**Computed effects of mutations in a minibinder against a Flavobacterium TonB C-terminal domain-containing protein**

The target is a TonB C-terminal domain-containing protein from Flavobacterium; the binder is a minibinder of 66 residues.

Target sequence: MKKFFTFLVLLVSFAGFSQLGGEDEVYLGGEITNPKFQGGDVTNFHKYVREHFDMSKLEKPGKMVATFTVSETGTIENLRLTEFIGPTSAQEFIKIIKAAPKWEPAKKAGKPYAIKITLPLVFQKG
Starting binder sequence: SKRKRLKLYLEYNDGKVTAYLYTVEVDEDGEEEEEEEEEVLSSSDLDEEFLYTLKIIYEYVEKVNQ

Modelled complex:
Amino acid sequence: MKKFFTFLVLLVSFAGFSQLGGEDEVYLGGEITNPKFQGGDVTNFHKYVREHFDMSKLEKPGKMVATFTVSETGTIENLRLTEFIGPTSAQEFIKIIKAAPKWEPAKKAGKPYAIKITLPLVFQKG
Amino acid sequence: SKRKRLKLYLEYNDGKVTAYLYTVEVDEDGEEEEEEEEEVLSSSDLDEEFLYTLKIIYEYVEKVNQ
């Protein structure tokens, strides 16, 4: 079955602004901490991918859109490329994902928590 | 009056790469409607045969979507 659990996680994350002061923290959104990659946020992972990407594998300028889950152990799972520039650059991206160091997972109530990430990547010539 | 577009996406899970192809029709109101999703290619790794076949499928999709 598809990983629609990720949509629920996104809703919880959005509700994390429960600083609205309405309910008595019925939403536990303030308890979720974002995952970290090599000590930074998702932009640090974006930088990692771009730094490791062999530009000779890029068929043309364009955009990739990837979604994946950072698991409770910090591994990348369920990678999907919903937009990609071409087969060779897609292979290069997947290789980088396979070789990536583990993330520090998200946490909910102090416990590791799987969370879905959407990563758009735009490649230009120069 | 209605156009068909093809969408191709890749899924990588547990060392396996799968390509899915599905048709999107832009129907009467100009809105997209997915008709069918079909697994068209799967491999336990990204070998040369997988990439060659994927390239053929990718080029076909681009041609259809022109």

All structures and binding outcomes here are in silico predictions, drawn from a model's own assessment of the interface, and none is measured.

The site on the target combines an exposed strand (Leu79 to Thr82), a helix face (Pro87, Gln91, Ile94, Lys98) and nearby loop residues (Lys60, Asn78, Phe84 to Gly86). In the starting design, the binder's first strand pairs with the target strand through the backbones of Leu10 and Tyr12. The binder's helix places Leu54, Lys55 and Tyr58 against target Pro87, and Glu62 forms a salt bridge with target Lys60. This design is the first parent; each later design is compared with the best one so far.

1. It is through Leu54 to Tyr and Lys55 to Ile that the binder is modified, and its predicted affinity for the target falls sharply. Both residues sit on the binder's helix, where the parent's side chains rest against target Pro87. The model finds no dependable pose for the variant, so its new contacts cannot be read. The added polar hydroxyl of Tyr may suit this greasy spot poorly, but the two mutations are not separated. The parent is kept.

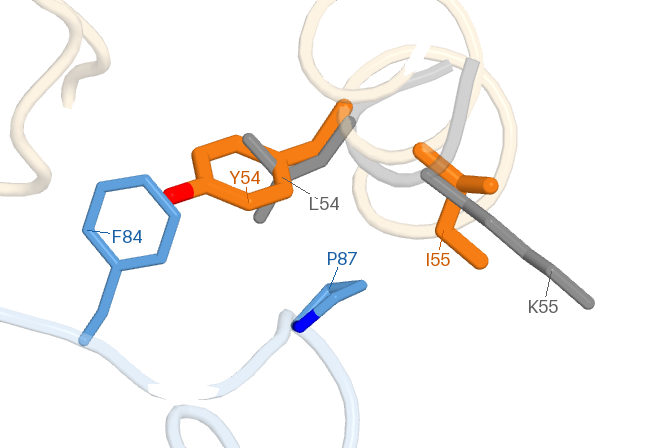
Close-up of Leu54 to Tyr and Lys55 to Ile near target Phe84 and Pro87, with the old side chains gray, the new ones orange and the target's residues blue. Each close-up shows one of several predicted models, with close polar atoms joined by dashes; the discussion ignores those that don't recur across predictions.

2. On the matter of Leu10 to Phe, Asn13 to Glu and Leu54 to Ile, predicted binding suffers badly. In the parent, Leu10 lies on target Leu81 and Phe84 while its backbone pairs with Leu81. Asn13 hydrogen-bonds to target Asn78, and Leu54 touches Pro87. No reliable pose emerges for the variant, so the contacts do not show which mutation does the harm. The parent stays.

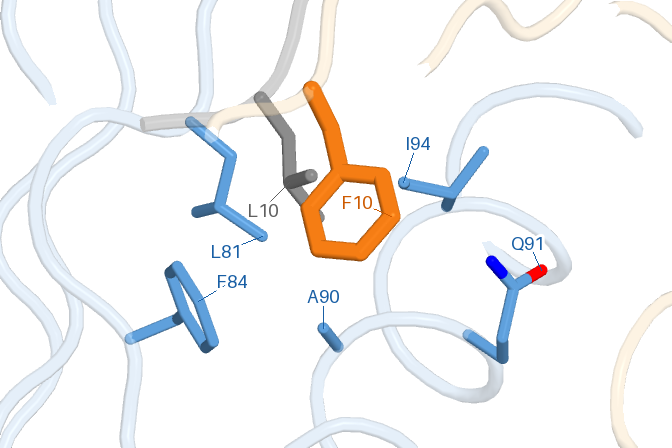
Close-up of Leu10 to Phe, with target Leu81, Phe84, Ala90, Gln91 and Ile94.

3. The variant with Leu10 to Met, Asn13 to Met and Leu51 to Val likely engages the target less well than the parent. Met10 keeps the backbone pairing with target Leu81 and the contact with Phe84, and also reaches Ala90. Val51 still touches Gln91. Met13 stays against Asn78 but loses the hydrogen bond, as a side chain without a polar amide would; this may contribute to the decline. The parent is not replaced.

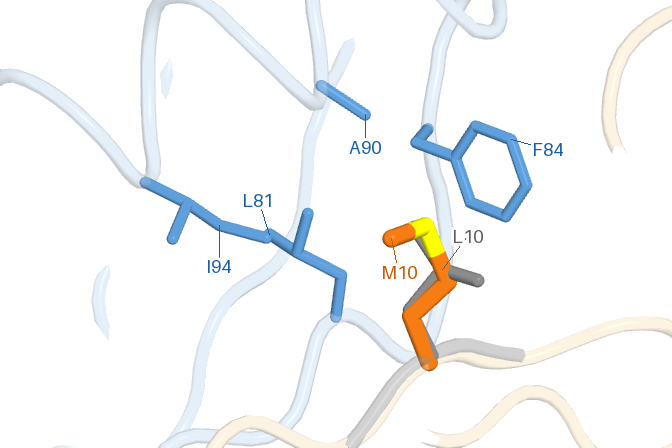
Close-up of Leu10 to Met, with target Leu81, Phe84, Ala90 and Ile94.

4. If the parent is edited by Leu54 to Phe and Lys55 to Ser, it is expected to bind the target about as strongly. Phe54 keeps the contact with target Pro87 and adds Phe84, while Ser55 still meets Pro87. Elsewhere, Leu46 gains Lys95 and the backbone of Asp47 gains a hydrogen bond to Gln91, but Glu62 loses its salt bridge with Lys60, Leu10 loses Phe84 and Tyr58 loses Ile85. Gains and losses may roughly offset. The parent remains in place.

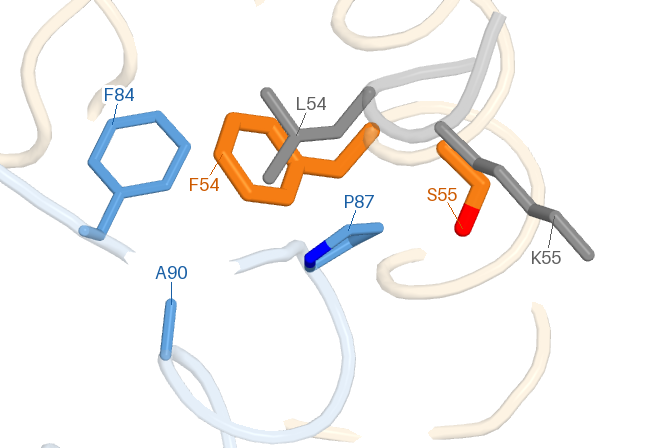
Close-up of Leu54 to Phe and Lys55 to Ser, with target Phe84, Pro87 and Ala90.

5. A change is made to the binder: Tyr9 to Leu, Glu11 to Lys and Tyr58 to Asn. The predicted outcome for binding is a large decline. In the parent, Tyr9 and Glu11 both lie against target Arg80, and Tyr58 covers Phe84 through Pro87 while hydrogen-bonding to the backbone of Ile85. The variant has no trustworthy pose. Lys11 would bring positive charge towards the positive Arg80, a plausible but unisolated cause. The parent is retained.

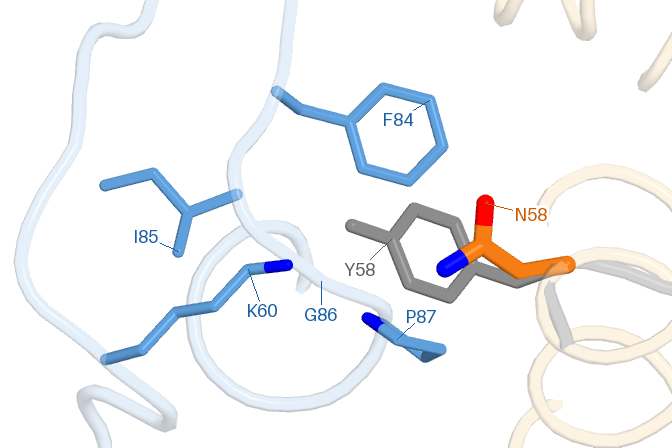
Close-up of Tyr58 to Asn, with the variant laid onto the parent's pose and target Lys60, Phe84, Ile85, Gly86 and Pro87 drawn.

6. Following Leu8 to Phe, Tyr9 to Arg and Glu11 to Ala, the target is predicted to be bound far worse than by the parent. Leu8 touches target Phe84 in the parent, while Tyr9 and Glu11 meet Arg80. The model cannot place the variant with confidence. Arg9 would likely face repulsion from Arg80, though the three mutations cannot be told apart. The parent carries on.

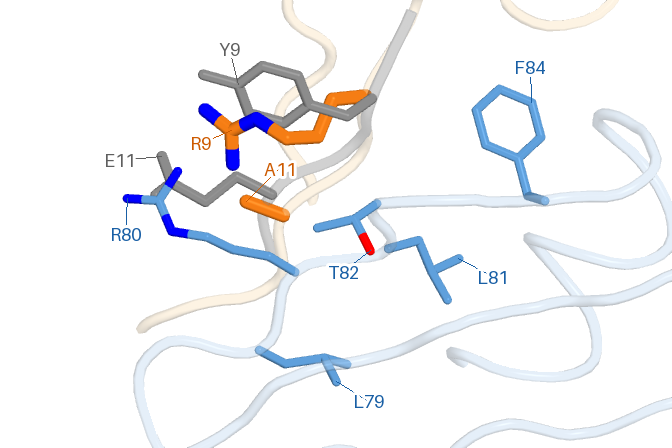
Close-up of Tyr9 to Arg and Glu11 to Ala, with target Leu79, Arg80, Leu81, Thr82 and Phe84.

7. It is through Tyr12 to Glu and Leu46 to Phe that the binder is modified, and its predicted affinity for the target rises sharply. Glu12 keeps the backbone pairing with target Leu79 and the contacts with Ile94 and Lys98, and adds a salt bridge with Lys98. Phe46 keeps its neighbors Gln91 and Ile94 and its backbone hydrogen bond to Gln91. Leu51 loses Gln91. The new charge pairing probably helps, but the share of each mutation is unknown. Both are carried forward in a new parent.

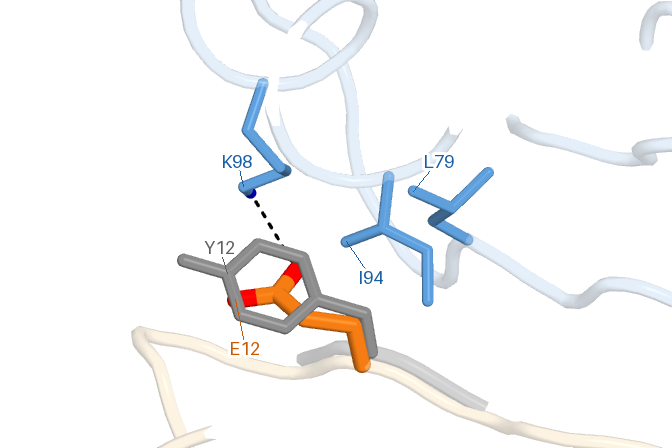
Close-up of Tyr12 to Glu, with the old binder laid onto the new pose and target Leu79, Ile94 and Lys98 drawn.

8. On the matter of Leu10 to Arg and Val26 to Ser, predicted binding suffers greatly. Leu10 sits against target Leu81 and Phe84, whereas Val26, on the binder's second strand, has no steady contact with the target. The variant's pose is too uncertain to interpret. A charged Arg in the greasy setting of Leu10 is a likely burden, although Val26 changes too. The parent is unchanged.

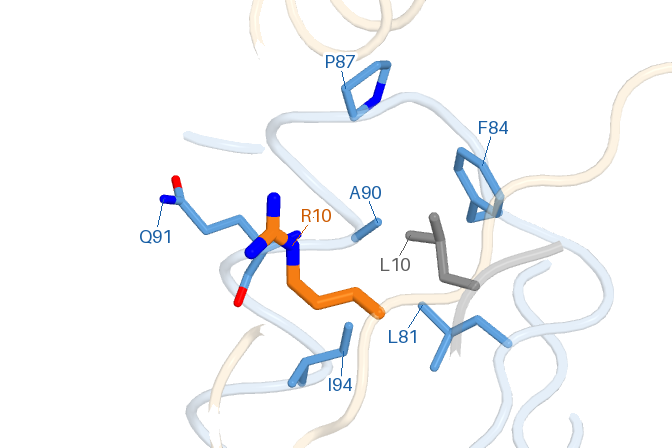
Close-up of Leu10 to Arg, with the variant laid onto the parent's pose and target Leu81, Phe84, Pro87, Ala90, Gln91 and Ile94 drawn.

9. The Arg5 to Lys variant's engagement with the target likely remains steady. Position 5 lies on the first strand but makes no lasting contact with the target before or after the mutation. The positive charge is also preserved, which fits the small effect. The parent is not replaced.

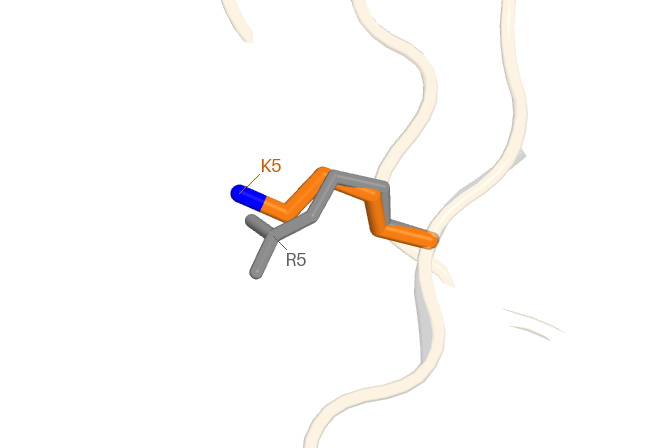
Close-up of Arg5 to Lys, with the old binder laid onto the new pose and no target residue close enough to be drawn.

10. If the parent is edited by Tyr9 to Phe, it is expected to bind the target just about as strongly. Tyr9 only grazes target Arg80, Leu81, Thr82 and Phe84 in this parent; Phe9 settles against Thr82. The pose shifts, and Tyr58 gains a hydrogen bond to Lys60. The ring survives and only the hydroxyl goes, so that hydroxyl probably matters little here. The parent stays as it is.

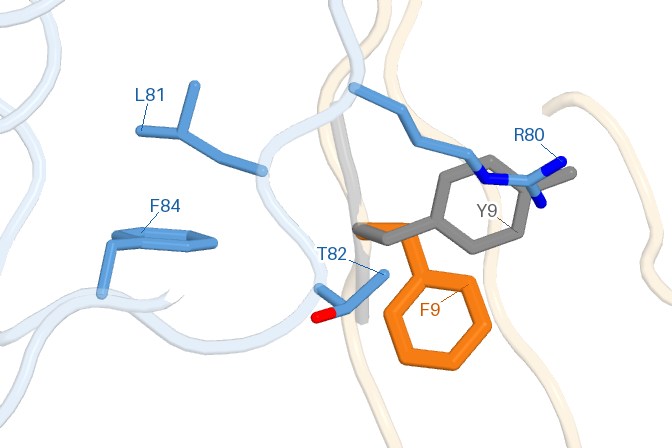
Close-up of Tyr9 to Phe, with target Arg80, Leu81, Thr82 and Phe84.

11. A change is made to the binder: Val26 to Ile. The predicted outcome for binding is essentially no change. Neither side chain holds a steady contact with the target, and the swap exchanges one greasy residue for a slightly larger one. The parent is kept.

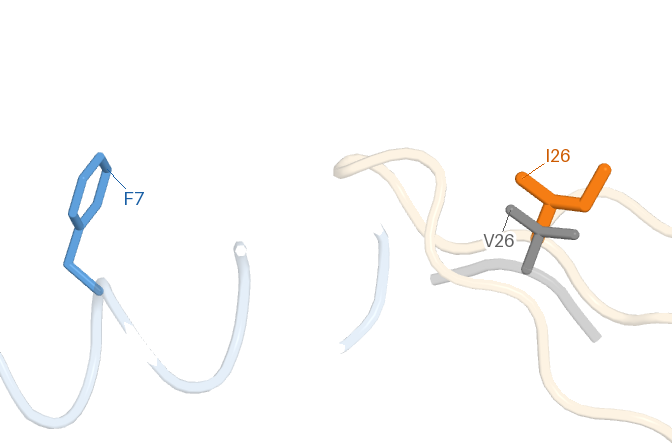
Close-up of Val26 to Ile, with target Phe7.

12. Following Arg5 to Tyr and Glu11 to Arg, the target is predicted to be bound far worse than by the parent. Glu11 forms a salt bridge with target Arg80, while Arg5 has no steady contact. The variant yields no dependable pose. Arg11 would set like charges against each other, a reasonable suspect, but Tyr5 cannot be excluded. The parent persists.

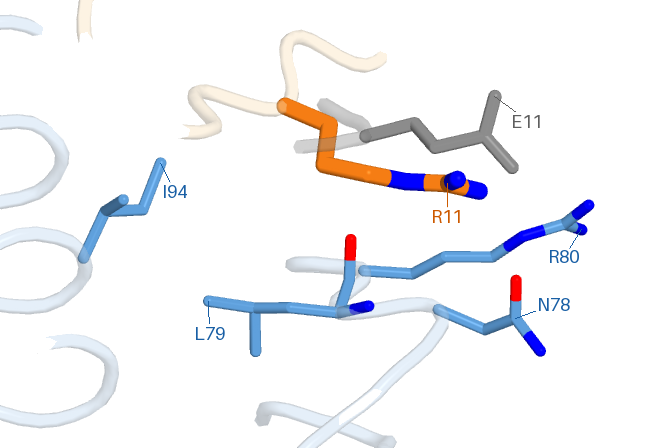
Close-up of Glu11 to Arg, with the variant laid onto the parent's pose and target Asn78, Leu79, Arg80 and Ile94 drawn.

13. It is through Glu12 to Gln and Tyr58 to Glu that the binder is modified, and its predicted affinity for the target falls. Gln12 keeps the backbone pairing with target Leu79 and the contacts with Ile94 and Lys98, but, being uncharged, loses the salt bridge with Lys98. Glu58 gives up the broad contact with Phe84 through Pro87, keeping only a hydrogen bond to the backbone of Gly86. Leu54 gains Phe84. Both losses may contribute. The parent stands.

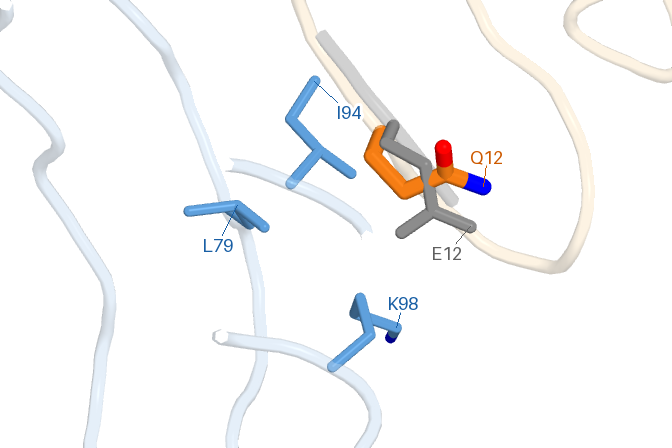
Close-up of Glu12 to Gln, with the old binder laid onto the new pose and target Leu79, Ile94 and Lys98 drawn.

14. On the matter of Ser44 to Lys, Thr53 to Asp and Lys55 to Arg, predicted binding improves. Arg55 stays against target Pro87 and adds a salt bridge with Glu59 and a hydrogen bond to Thr88. Tyr58 moves its hydrogen bond from the backbone of Ile85 to that of Gly86. Lys44 and Asp53 make no steady contact. The opposite charges of Arg55 and Glu59 offer a likely reason, but the mutations are not tested apart. All three enter the new parent.

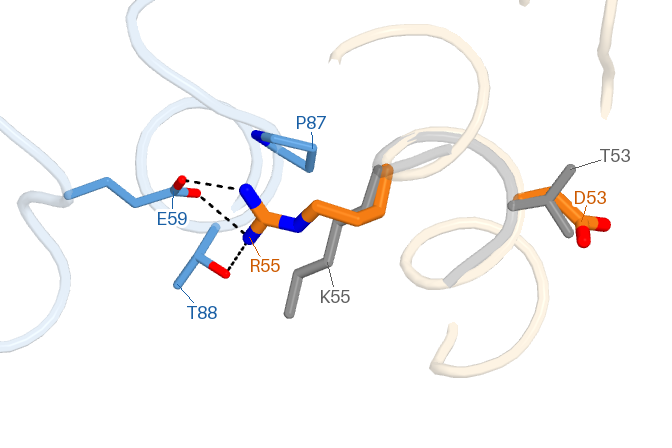
Close-up of Lys55 to Arg and Thr53 to Asp, with target Glu59, Pro87 and Thr88.

15. The Tyr22 to Gln variant's engagement with the target likely intensifies. Position 22 is on the binder's second strand, and neither Tyr nor Gln holds a steady contact with the target. The contacts therefore do not explain the gain, though as a single mutation it can be credited with it. Gln22 is carried into the new parent.

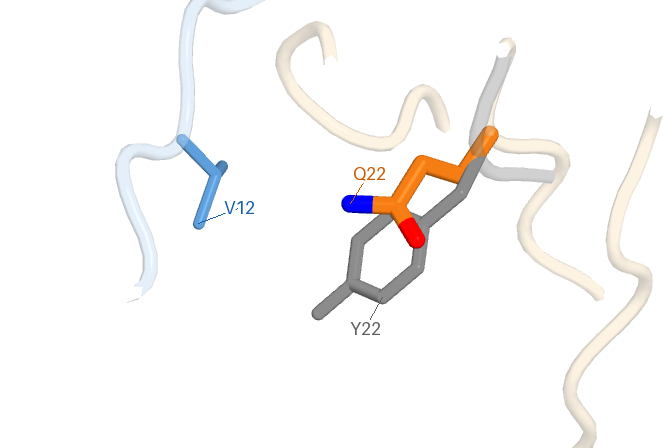
Close-up of Tyr22 to Gln, with the old binder laid onto the new pose and target Val12 drawn.

16. If the parent is edited by Glu12 to Met, Leu41 to Trp and Asp47 to Lys, it is expected to bind the target far less strongly. Met12 keeps the backbone pairing and its neighbors but, lacking charge, loses the salt bridge with target Lys98. Trp41 makes no steady contact, and Lys47 only brushes Gln91. As the pose shifts, Val17 gains Ile94 and Phe46 gains Ala90, but Glu37 loses its salt bridge with Arg80, and Arg55 and Tyr58 lose hydrogen bonds to Thr88 and Lys60. The lost charge pairings may weigh most. The parent is retained.

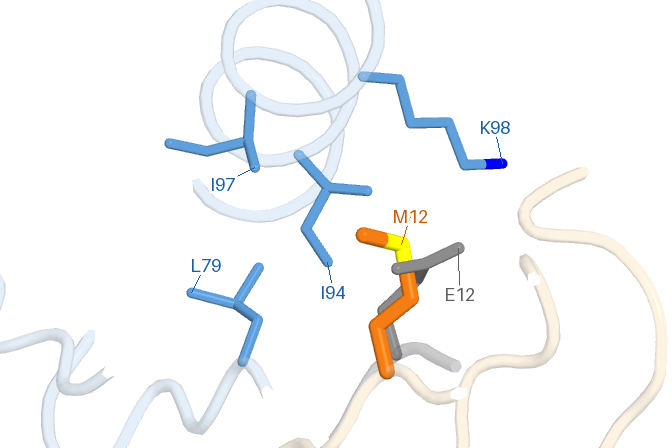
Close-up of Glu12 to Met, with the old binder laid onto the new pose and target Leu79, Ile94, Ile97 and Lys98 drawn.

The best design overall is the parent from paragraph 15. It combines Tyr12 to Glu, Tyr22 to Gln, Ser44 to Lys, Leu46 to Phe, Thr53 to Asp and Lys55 to Arg, and is predicted to bind far better than the starting design.

Final binder sequence: SKRKRLKLYLEENDGKVTAYLQTVEVDEDGEEEEEEEEEVLSSKDFDEEFLYDLRIIYEYVEKVNQ

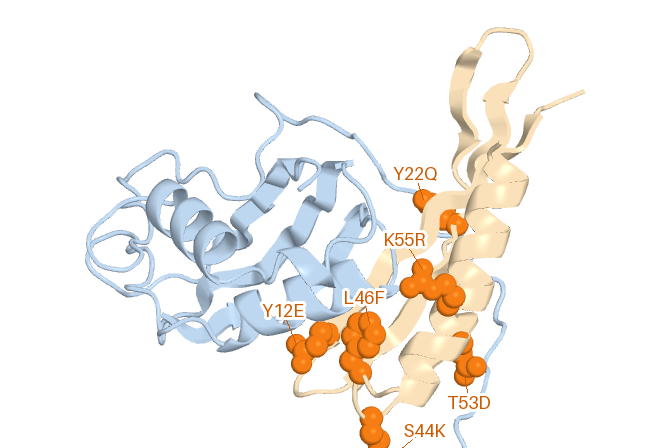
The whole final complex, with the target pale blue, the binder pale orange and the side chains that differ from the start shown as orange spheres.

**What this target wants from a binder**

The predictions favor a first strand that pairs with target Leu79 and Leu81 while its side chains match their surroundings. Position 10 calls for a greasy Leu against Leu81 and Phe84; Phe, Met and Arg all appear in weaker combinations. Position 11 favors a negative Glu facing Arg80, since Lys, Ala and Arg each accompany large losses. Position 12 favors Glu to pair with Lys98; Gln and Met keep the other contacts but lose the charge pairing, again in combinations. Position 9 accepts Tyr or Phe.

On the helix, the predictions favor Leu at position 54, with Phe tolerated alongside Ser55, and Arg at position 55 to reach Glu59 and Thr88. Tyr58 is best kept for its broad contact with Phe84, Gly86 and Pro87. Phe46 suits the patch around Gln91 and Ile94, though its own contribution is untested. Glu37 and Glu62 pair with Arg80 and Lys60 in the final design, but neither was mutated.

The clearest things to avoid are positive charge facing Arg80 and the loss of negative charge near Lys98. Positions away from the interface deserve attention too: Gln22 helps by itself without a visible contact, while Lys5 and Ile26 change little.